The starting design, a 63-residue minibinder, lay with two helices against a 4Fe-4S Wbl-type domain-containing protein from Microbispora. All structures and binding outcomes here were computed, not measured.

Target sequence: MAQADSGCPGLHVAPEQPEHVAIRWMRETRRSVRARVMAHTCDHCALLAYELCASGGLLFVRRTDRTDKRPEVRETERLPDARARRLWTDLLLGKAR

Starting binder: QNFDLSKFSDKQKEEFYDYAFDLGKEATENERQGLVGPGVITKADYFRRLDALYERLRRENQQ

A model of the two together, with the target as the first chain:
């Protein structure tokens, strides 16, 4: 069931595919508050929101999990542009989570 | 919709991922600007267009 059926115009991640690749989500150890958000998923319809961020010429994905009252923020490693673009697409399509 | 790219050539994968990323960026920017209306790429357009490209690439492999 694709997220496109929710009625919200914003992008949502699709449901995880059965054979999705697990992303290594790491704690925020050094986060720049000045990282530019290049793309993001909707943050008002779902408990998990994702941002594609740029910092220092590299990209990373940031996940904010609002399942509990205190949000939990995690990040991927910094990646070169081409790898980050594929990861972002795989995340949106449910091929990675 | 499951986008199974395992049978695609490297060239087909590159075409799919390049298109998907550009489309997703446009949809994100449109949402950021609050744009709506005919011709504005939304999440429905994103998945619909990707599904169409995926099916075209699948058909090429079956010929």
């Amino acid at each position: 069931m694709a997220q496109a059926d929710s009625g919200c115009p914003g992008l949502h991640v699709a449901p995880e595919q059965p054979e999705h690749v697990a992303i290594r989500w790491m704690r925020e150890t050094r986060r720049s508050v000045r990282a530019r958000v290049m793309a993001h998923t909707c943050d008002h319809c779902a408990l998990l929101a994702y941002e594609l961020c740029a910092s220092g010429g590299l990209l990373f994905v940031r996940r904010t999990d609002r399942t509990d009252k205190r949000p939990e923020v995690r990040e991927t490693e910094r990646l070169p542009d081409a790898r980050a673009r594929r990861l972002w697409t795989d995340l949106l399509l449910g091929k990675a989570r | 919709q499951n986008f199974d790219l395992s049978k695609f050539s490297d060239k087909q994968k590159e075409e799919f991922y390049d298109y998907a990323f550009d489309l997703g960026k446009e949809a994100t920017e449109n949402e950021r600007q609050g744009l709506v209306g005919p011709g504005v790429i939304t999440k429905a357009d994103y998945f619909r267009r990707l599904d169409a490209l995926y099916e075209r690439l699948r058909r090429e492999n079956q010929q």

On the binder's first helix, Phe16, Tyr17, Ala20 and Phe21 faced a target helix spanning Arg85 to Leu93. Further along, binder Thr28 met a target strand at Ala39 and His40, and binder Glu31 reached the target loop around Gly10. The binder's second helix set Lys43 against that loop, while its Tyr46 and Phe47 bridged the loop and the target helix.

## Step 1: F21L

Binder Phe21, nestled among target Leu52, Arg85 and Trp88, was swapped for leucine. Computed binding went down sharply, and no reliable pose emerged. Leucine is still hydrophobic, so the site probably needs the ring's size or flat face.

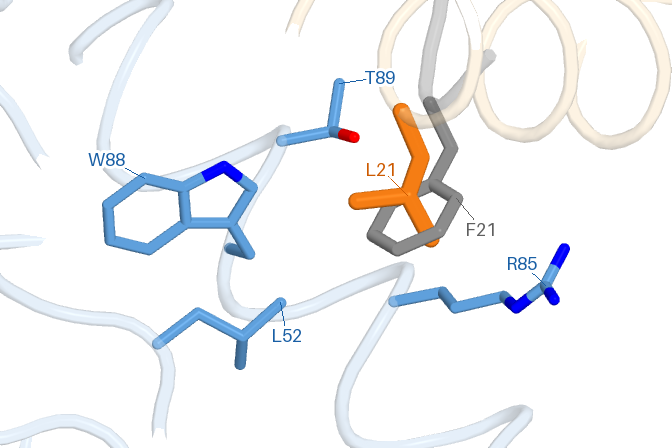
F21L with target Leu52, Arg85, Trp88 and Thr89, showing the old side chain in gray, the new one in orange and target residues in blue. These views use one predicted model apiece and draw its polar contacts as dashes; only those that persist from model to model count as bonds in the text.

## Step 2: F21S and K43R

Serine replaced the same Phe21, and arginine replaced binder Lys43, which lay along target Pro9 to Leu11 and hydrogen-bonded to His12 and the Cys8 backbone. The pair sent computed binding far down and left the placement uncertain. Losing the ring may have been enough, though arginine was never tested alone.

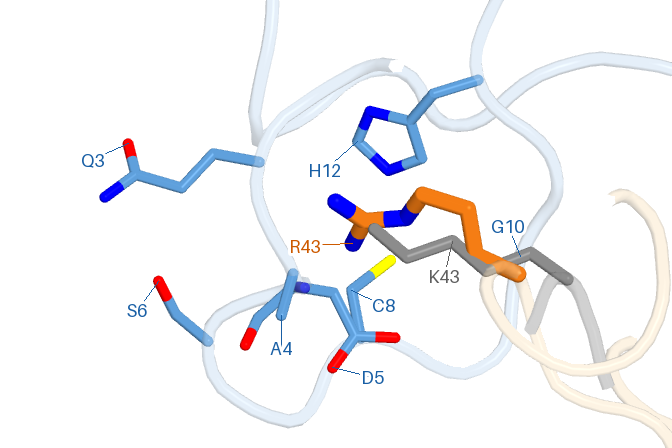
K43R with nearby target residues, including Asp5, Cys8, Gly10 and His12.

## Step 3: A20Y

Binder Ala20, resting on target Thr89, became tyrosine. Computed binding fell steeply, with no dependable bound arrangement. A gap suited to a methyl group likely has no room for a ring.

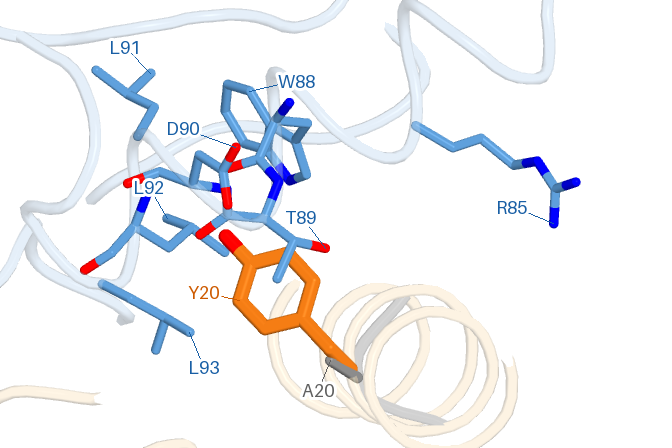
A20Y laid onto the earlier pose, beside target residues including Trp88, Thr89 and Leu92.

## Step 4: Y46L

Leucine took the place of binder Tyr46, which leaned on target Leu11 and Leu92. Computed binding went down a long way, and the binder could not be placed reliably. A shorter side chain may fail to span those target leucines.

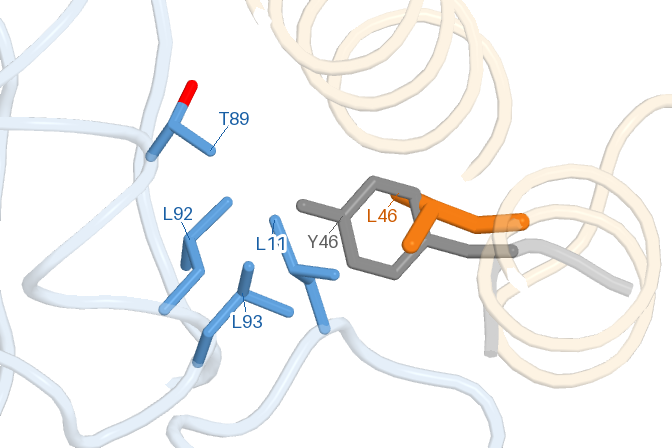
Y46L with target Leu11, Thr89, Leu92 and Leu93.

## Step 5: F21M and G24K

This step put methionine at binder Phe21, beside target Trp88, and lysine at binder Gly24, which only grazed target Leu11. The result was a large drop in computed binding, without a trustworthy pose. Methionine may be a poor stand-in for the ring, lysine may crowd the interface, or both.

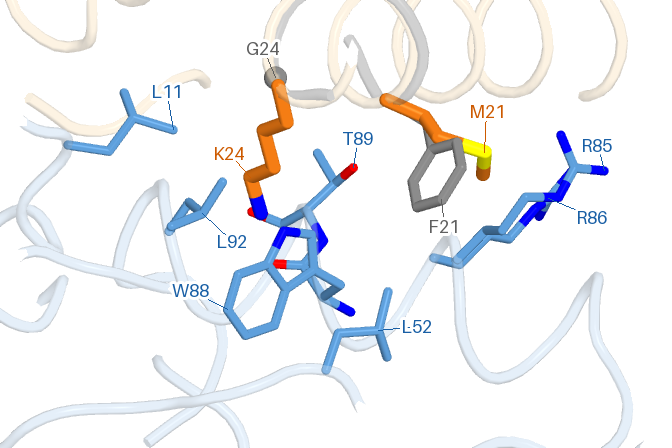
F21M and G24K laid onto the earlier pose, near target Leu11, Leu52, Arg85 and Trp88.

## Step 6: Y46N

Binder Tyr46, the bridge between target Leu11 and Leu92, became asparagine. Computed binding held about level, and the start remained the running best. Asn46 made no lasting target contact, however, and the binder sat differently. The tie probably reflects that other arrangement, so it does not show that the original pose can spare tyrosine.

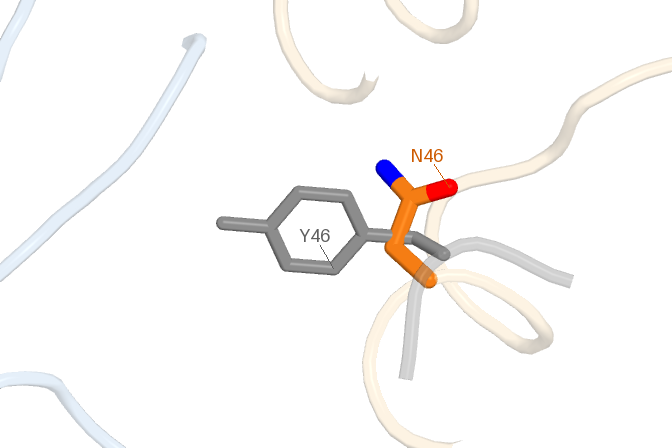
Y46N with the old binder laid onto the new pose and no target residue close enough to draw.

## Step 7: Y17N

Binder Tyr17 lay across target Arg86, Thr89 and Asp90, hydrogen-bonding to the aspartate. With asparagine there, computed binding went down heavily and no clear pose formed. Asparagine is likely too small to cover that stretch of helix.

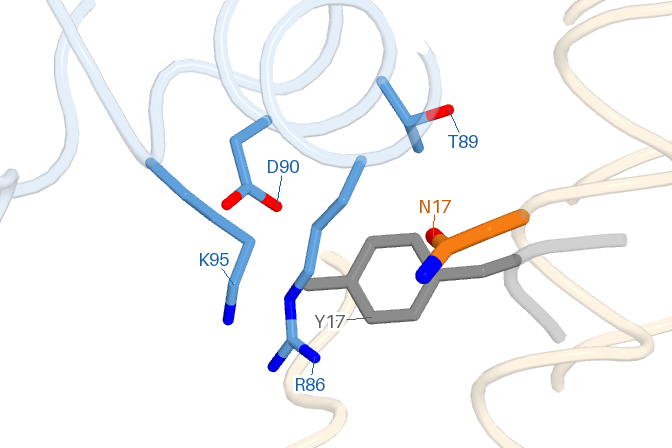
Y17N with target Arg86, Thr89, Asp90 and Lys95.

## Step 8: E31F

Binder Glu31, which touched target Gly10, was swapped for phenylalanine. Computed binding went up strongly, making this the running best. The ring packed against target Cys8, Pro9, Gly10 and Cys42, a largely nonpolar patch that plausibly suits it. Nearby, binder Thr42 reached target Pro9, and binder Lys43 traded its packing on target Gly10 and Leu11 for a salt bridge to Asp5.

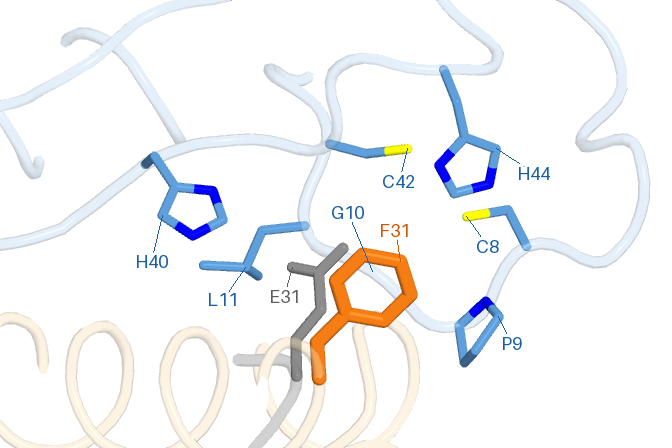
E31F among target residues including Cys8, Pro9, Gly10 and Cys42.

## Step 9: K43N

With Phe31 in place, asparagine replaced binder Lys43, which contacted target Asp5, His12 and the Pro9 backbone. Computed binding rose, and the swap was carried forward. Asn43 gave up the salt bridge but packed against target Leu11 and His12 and hydrogen-bonded to the His12 backbone, while binder Phe31 shifted from target Cys8 to His40. A short polar side chain seems to fit this loop more snugly.

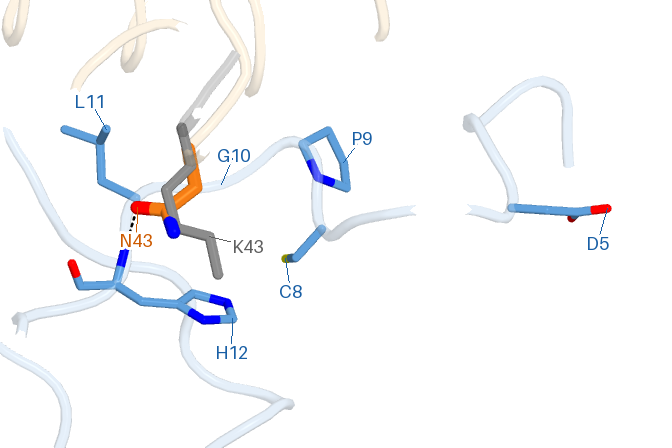
K43N with target Asp5 and the loop from Cys8 to His12.

## Step 10: Y46Q and F47M

Binder Tyr46, on target Leu11 and Leu92, became glutamine, and binder Phe47, on target Ala14 and Leu93, became methionine. Computed binding dropped far below the running best. Gln46 only brushed its leucines, Met47 kept Leu93 alone, and binder Ala27 lost target Leu11. Thinner hydrophobic packing is the likely cause, though each swap's share is unknown.

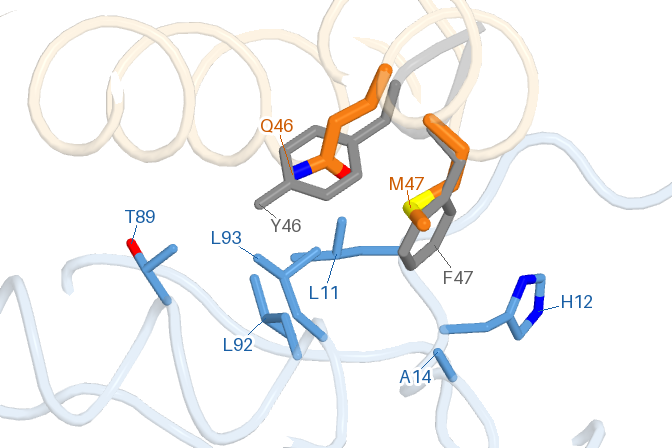
Y46Q and F47M near target Leu11, Ala14, Leu92 and Leu93.

## Step 11: Y17V and F47N

Valine replaced binder Tyr17, the partner of target Asp90, while asparagine replaced binder Phe47 against target Ala14 and Leu93. Together they took computed binding far down, leaving no convincing pose. Each helix lost an aromatic contact, and either loss could be responsible.

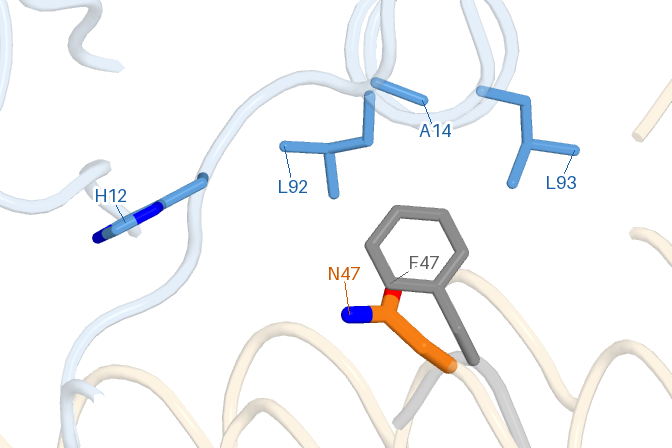
F47N laid onto the earlier pose, with target His12, Ala14, Leu92 and Leu93.

## Step 12: T28D and F31E

Binder Thr28, which sat on target Ala39 and His40 and hydrogen-bonded to the His40 backbone, became aspartate. Binder Phe31, on target Pro9, Gly10, His40 and His44, returned to glutamate. Computed binding was about unchanged, and neither swap was kept.

Asp28 retained the backbone bond, and Glu31 touched Pro9 and hydrogen-bonded to His40. Polar contacts may have offset the lost ring, so phenylalanine is apparently not the only way to serve this patch.

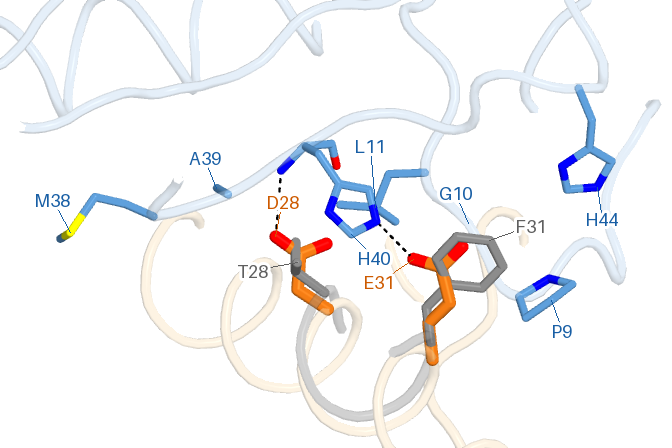
T28D and F31E near target Pro9, Ala39, His40 and His44.

## Step 13: Y17L and F31E

Binder Phe31, by target Pro9 and His40, again became glutamate, now with leucine replacing binder Tyr17 on target Arg86, Thr89 and Asp90. Computed binding went down markedly. Leu17 kept Arg86 and Thr89 but lost Asp90, Glu31 touched only Pro9 and Gly10, and binder Ala20 and Thr42 lost their packing. The missing tyrosine hydrogen bond may have mattered, but Glu31 also lacked its His40 bond here.

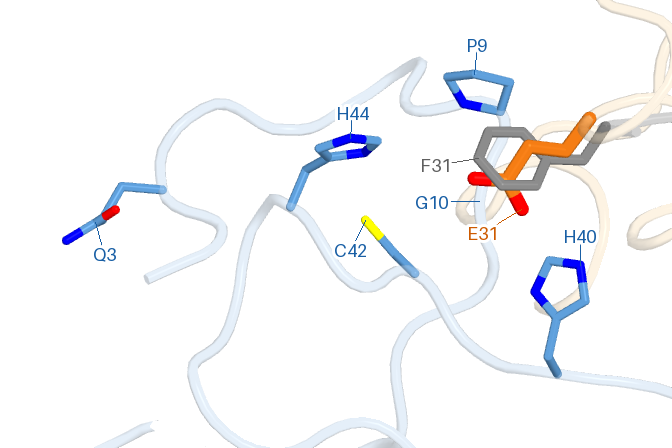
F31E with target residues including Pro9, Gly10, His40 and His44.

## Step 14: F21Q and A27W

Glutamine replaced binder Phe21 among target Leu52, Arg85 and Trp88, and tryptophan replaced binder Ala27 against target Leu11. A steep fall in computed binding followed, with the pose unresolved. That matched the other variants lacking Phe21, although tryptophan's bulk could also have interfered.

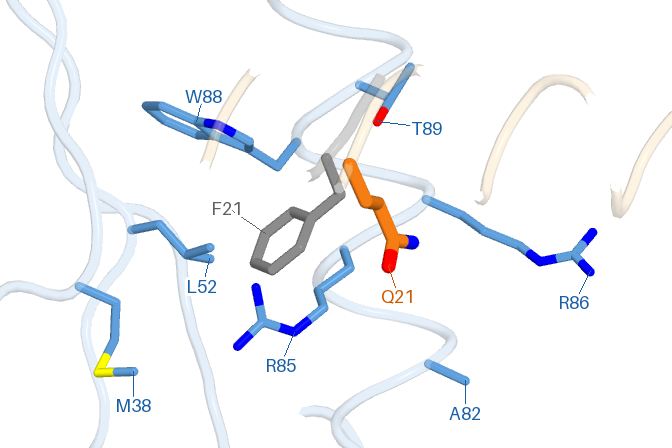
F21Q near target Met38, Leu52, Arg85 and Trp88.

## Step 15: K25L and I41V

Binder Lys25, which skimmed target Met38, became leucine, and binder Ile41, which skimmed target Pro9, became valine. Computed binding went up, and both swaps joined the running best. Leu25 made only glancing contact with target Met38 and Ala39, and Val41 had no persistent partner, so their own contacts do not explain the gain. The effect may be indirect, since binder Asn43 gained packing on target Gly10 and a backbone-to-backbone hydrogen bond with Pro9.

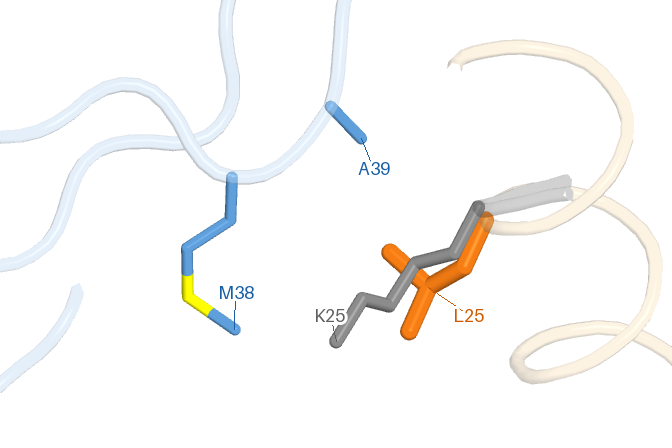
K25L with target Met38 and Ala39.

## Step 16: V36E

Val36, in a binder loop touching target Pro9, was swapped for glutamate. Computed binding hardly moved, and valine stayed. Glu36 had no consistent target contact, which suggests that this bit of packing contributed little.

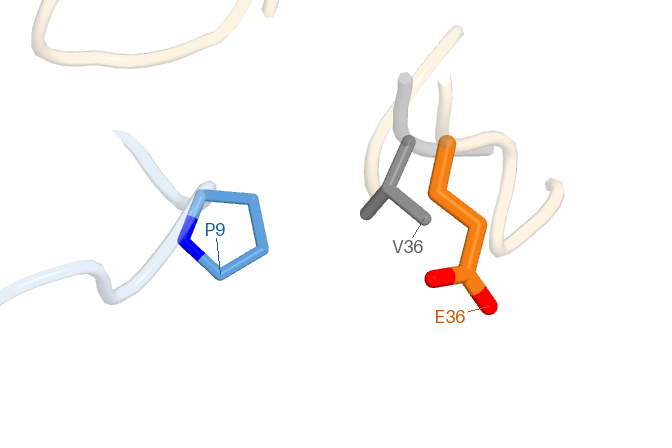
V36E with target Pro9.

## Step 17: T28V

Binder Thr28, against target Ala39 and His40, became the similarly shaped valine. This left computed binding about where it was, and the running best stood. Val28 kept both partners and added target Leu11, while binder Arg32 lost target His40. The threonine hydroxyl appears dispensable.

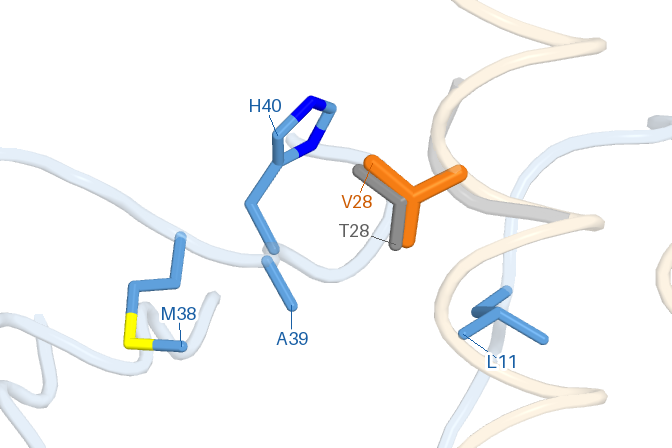
T28V with target Leu11, Met38, Ala39 and His40.

## The resulting design

The best design overall came from step 15 and carried K25L, E31F, I41V and K43N. Its computed binding was far above the start's, and its interface was predicted with confidence.

Final binder: QNFDLSKFSDKQKEEFYDYAFDLGLEATENFRQGLVGPGVVTNADYFRRLDALYERLRRENQQ

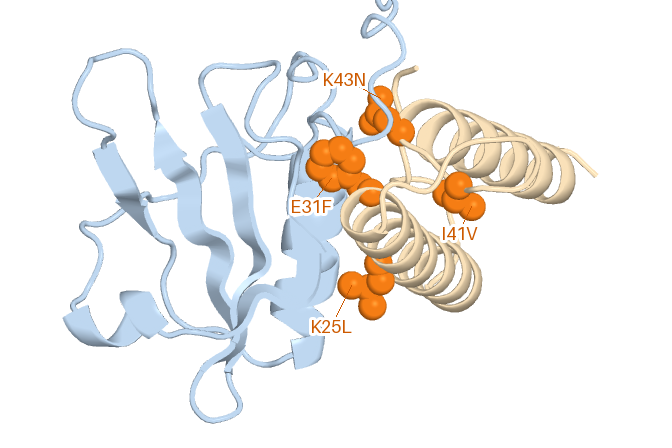
The final complex, with the target in pale blue, the binder in pale orange and side chains that differ from the start as orange spheres.

## What this target wants

The predictions favor an aromatic core on the binder: Phe21 against target Leu52, Arg85 and Trp88, Tyr17 reaching target Asp90, and Tyr46 spanning target Leu11 and Leu92. Binder Phe47 probably belongs here too, though it was only changed alongside other residues. At the target loop from Pro9 to His12, they favor phenylalanine at binder position 31 and a short hydrogen-bonding asparagine at 43. Glutamate at 31 kept pace only when paired with Asp28, and Leu25 and Val41 were favored as a pair.

Binder positions 28 and 36 look tolerant. The predictions argue against trading the core rings for smaller side chains and against bulk at binder Ala20, and, less certainly, against enlarging binder Gly24 or Ala27.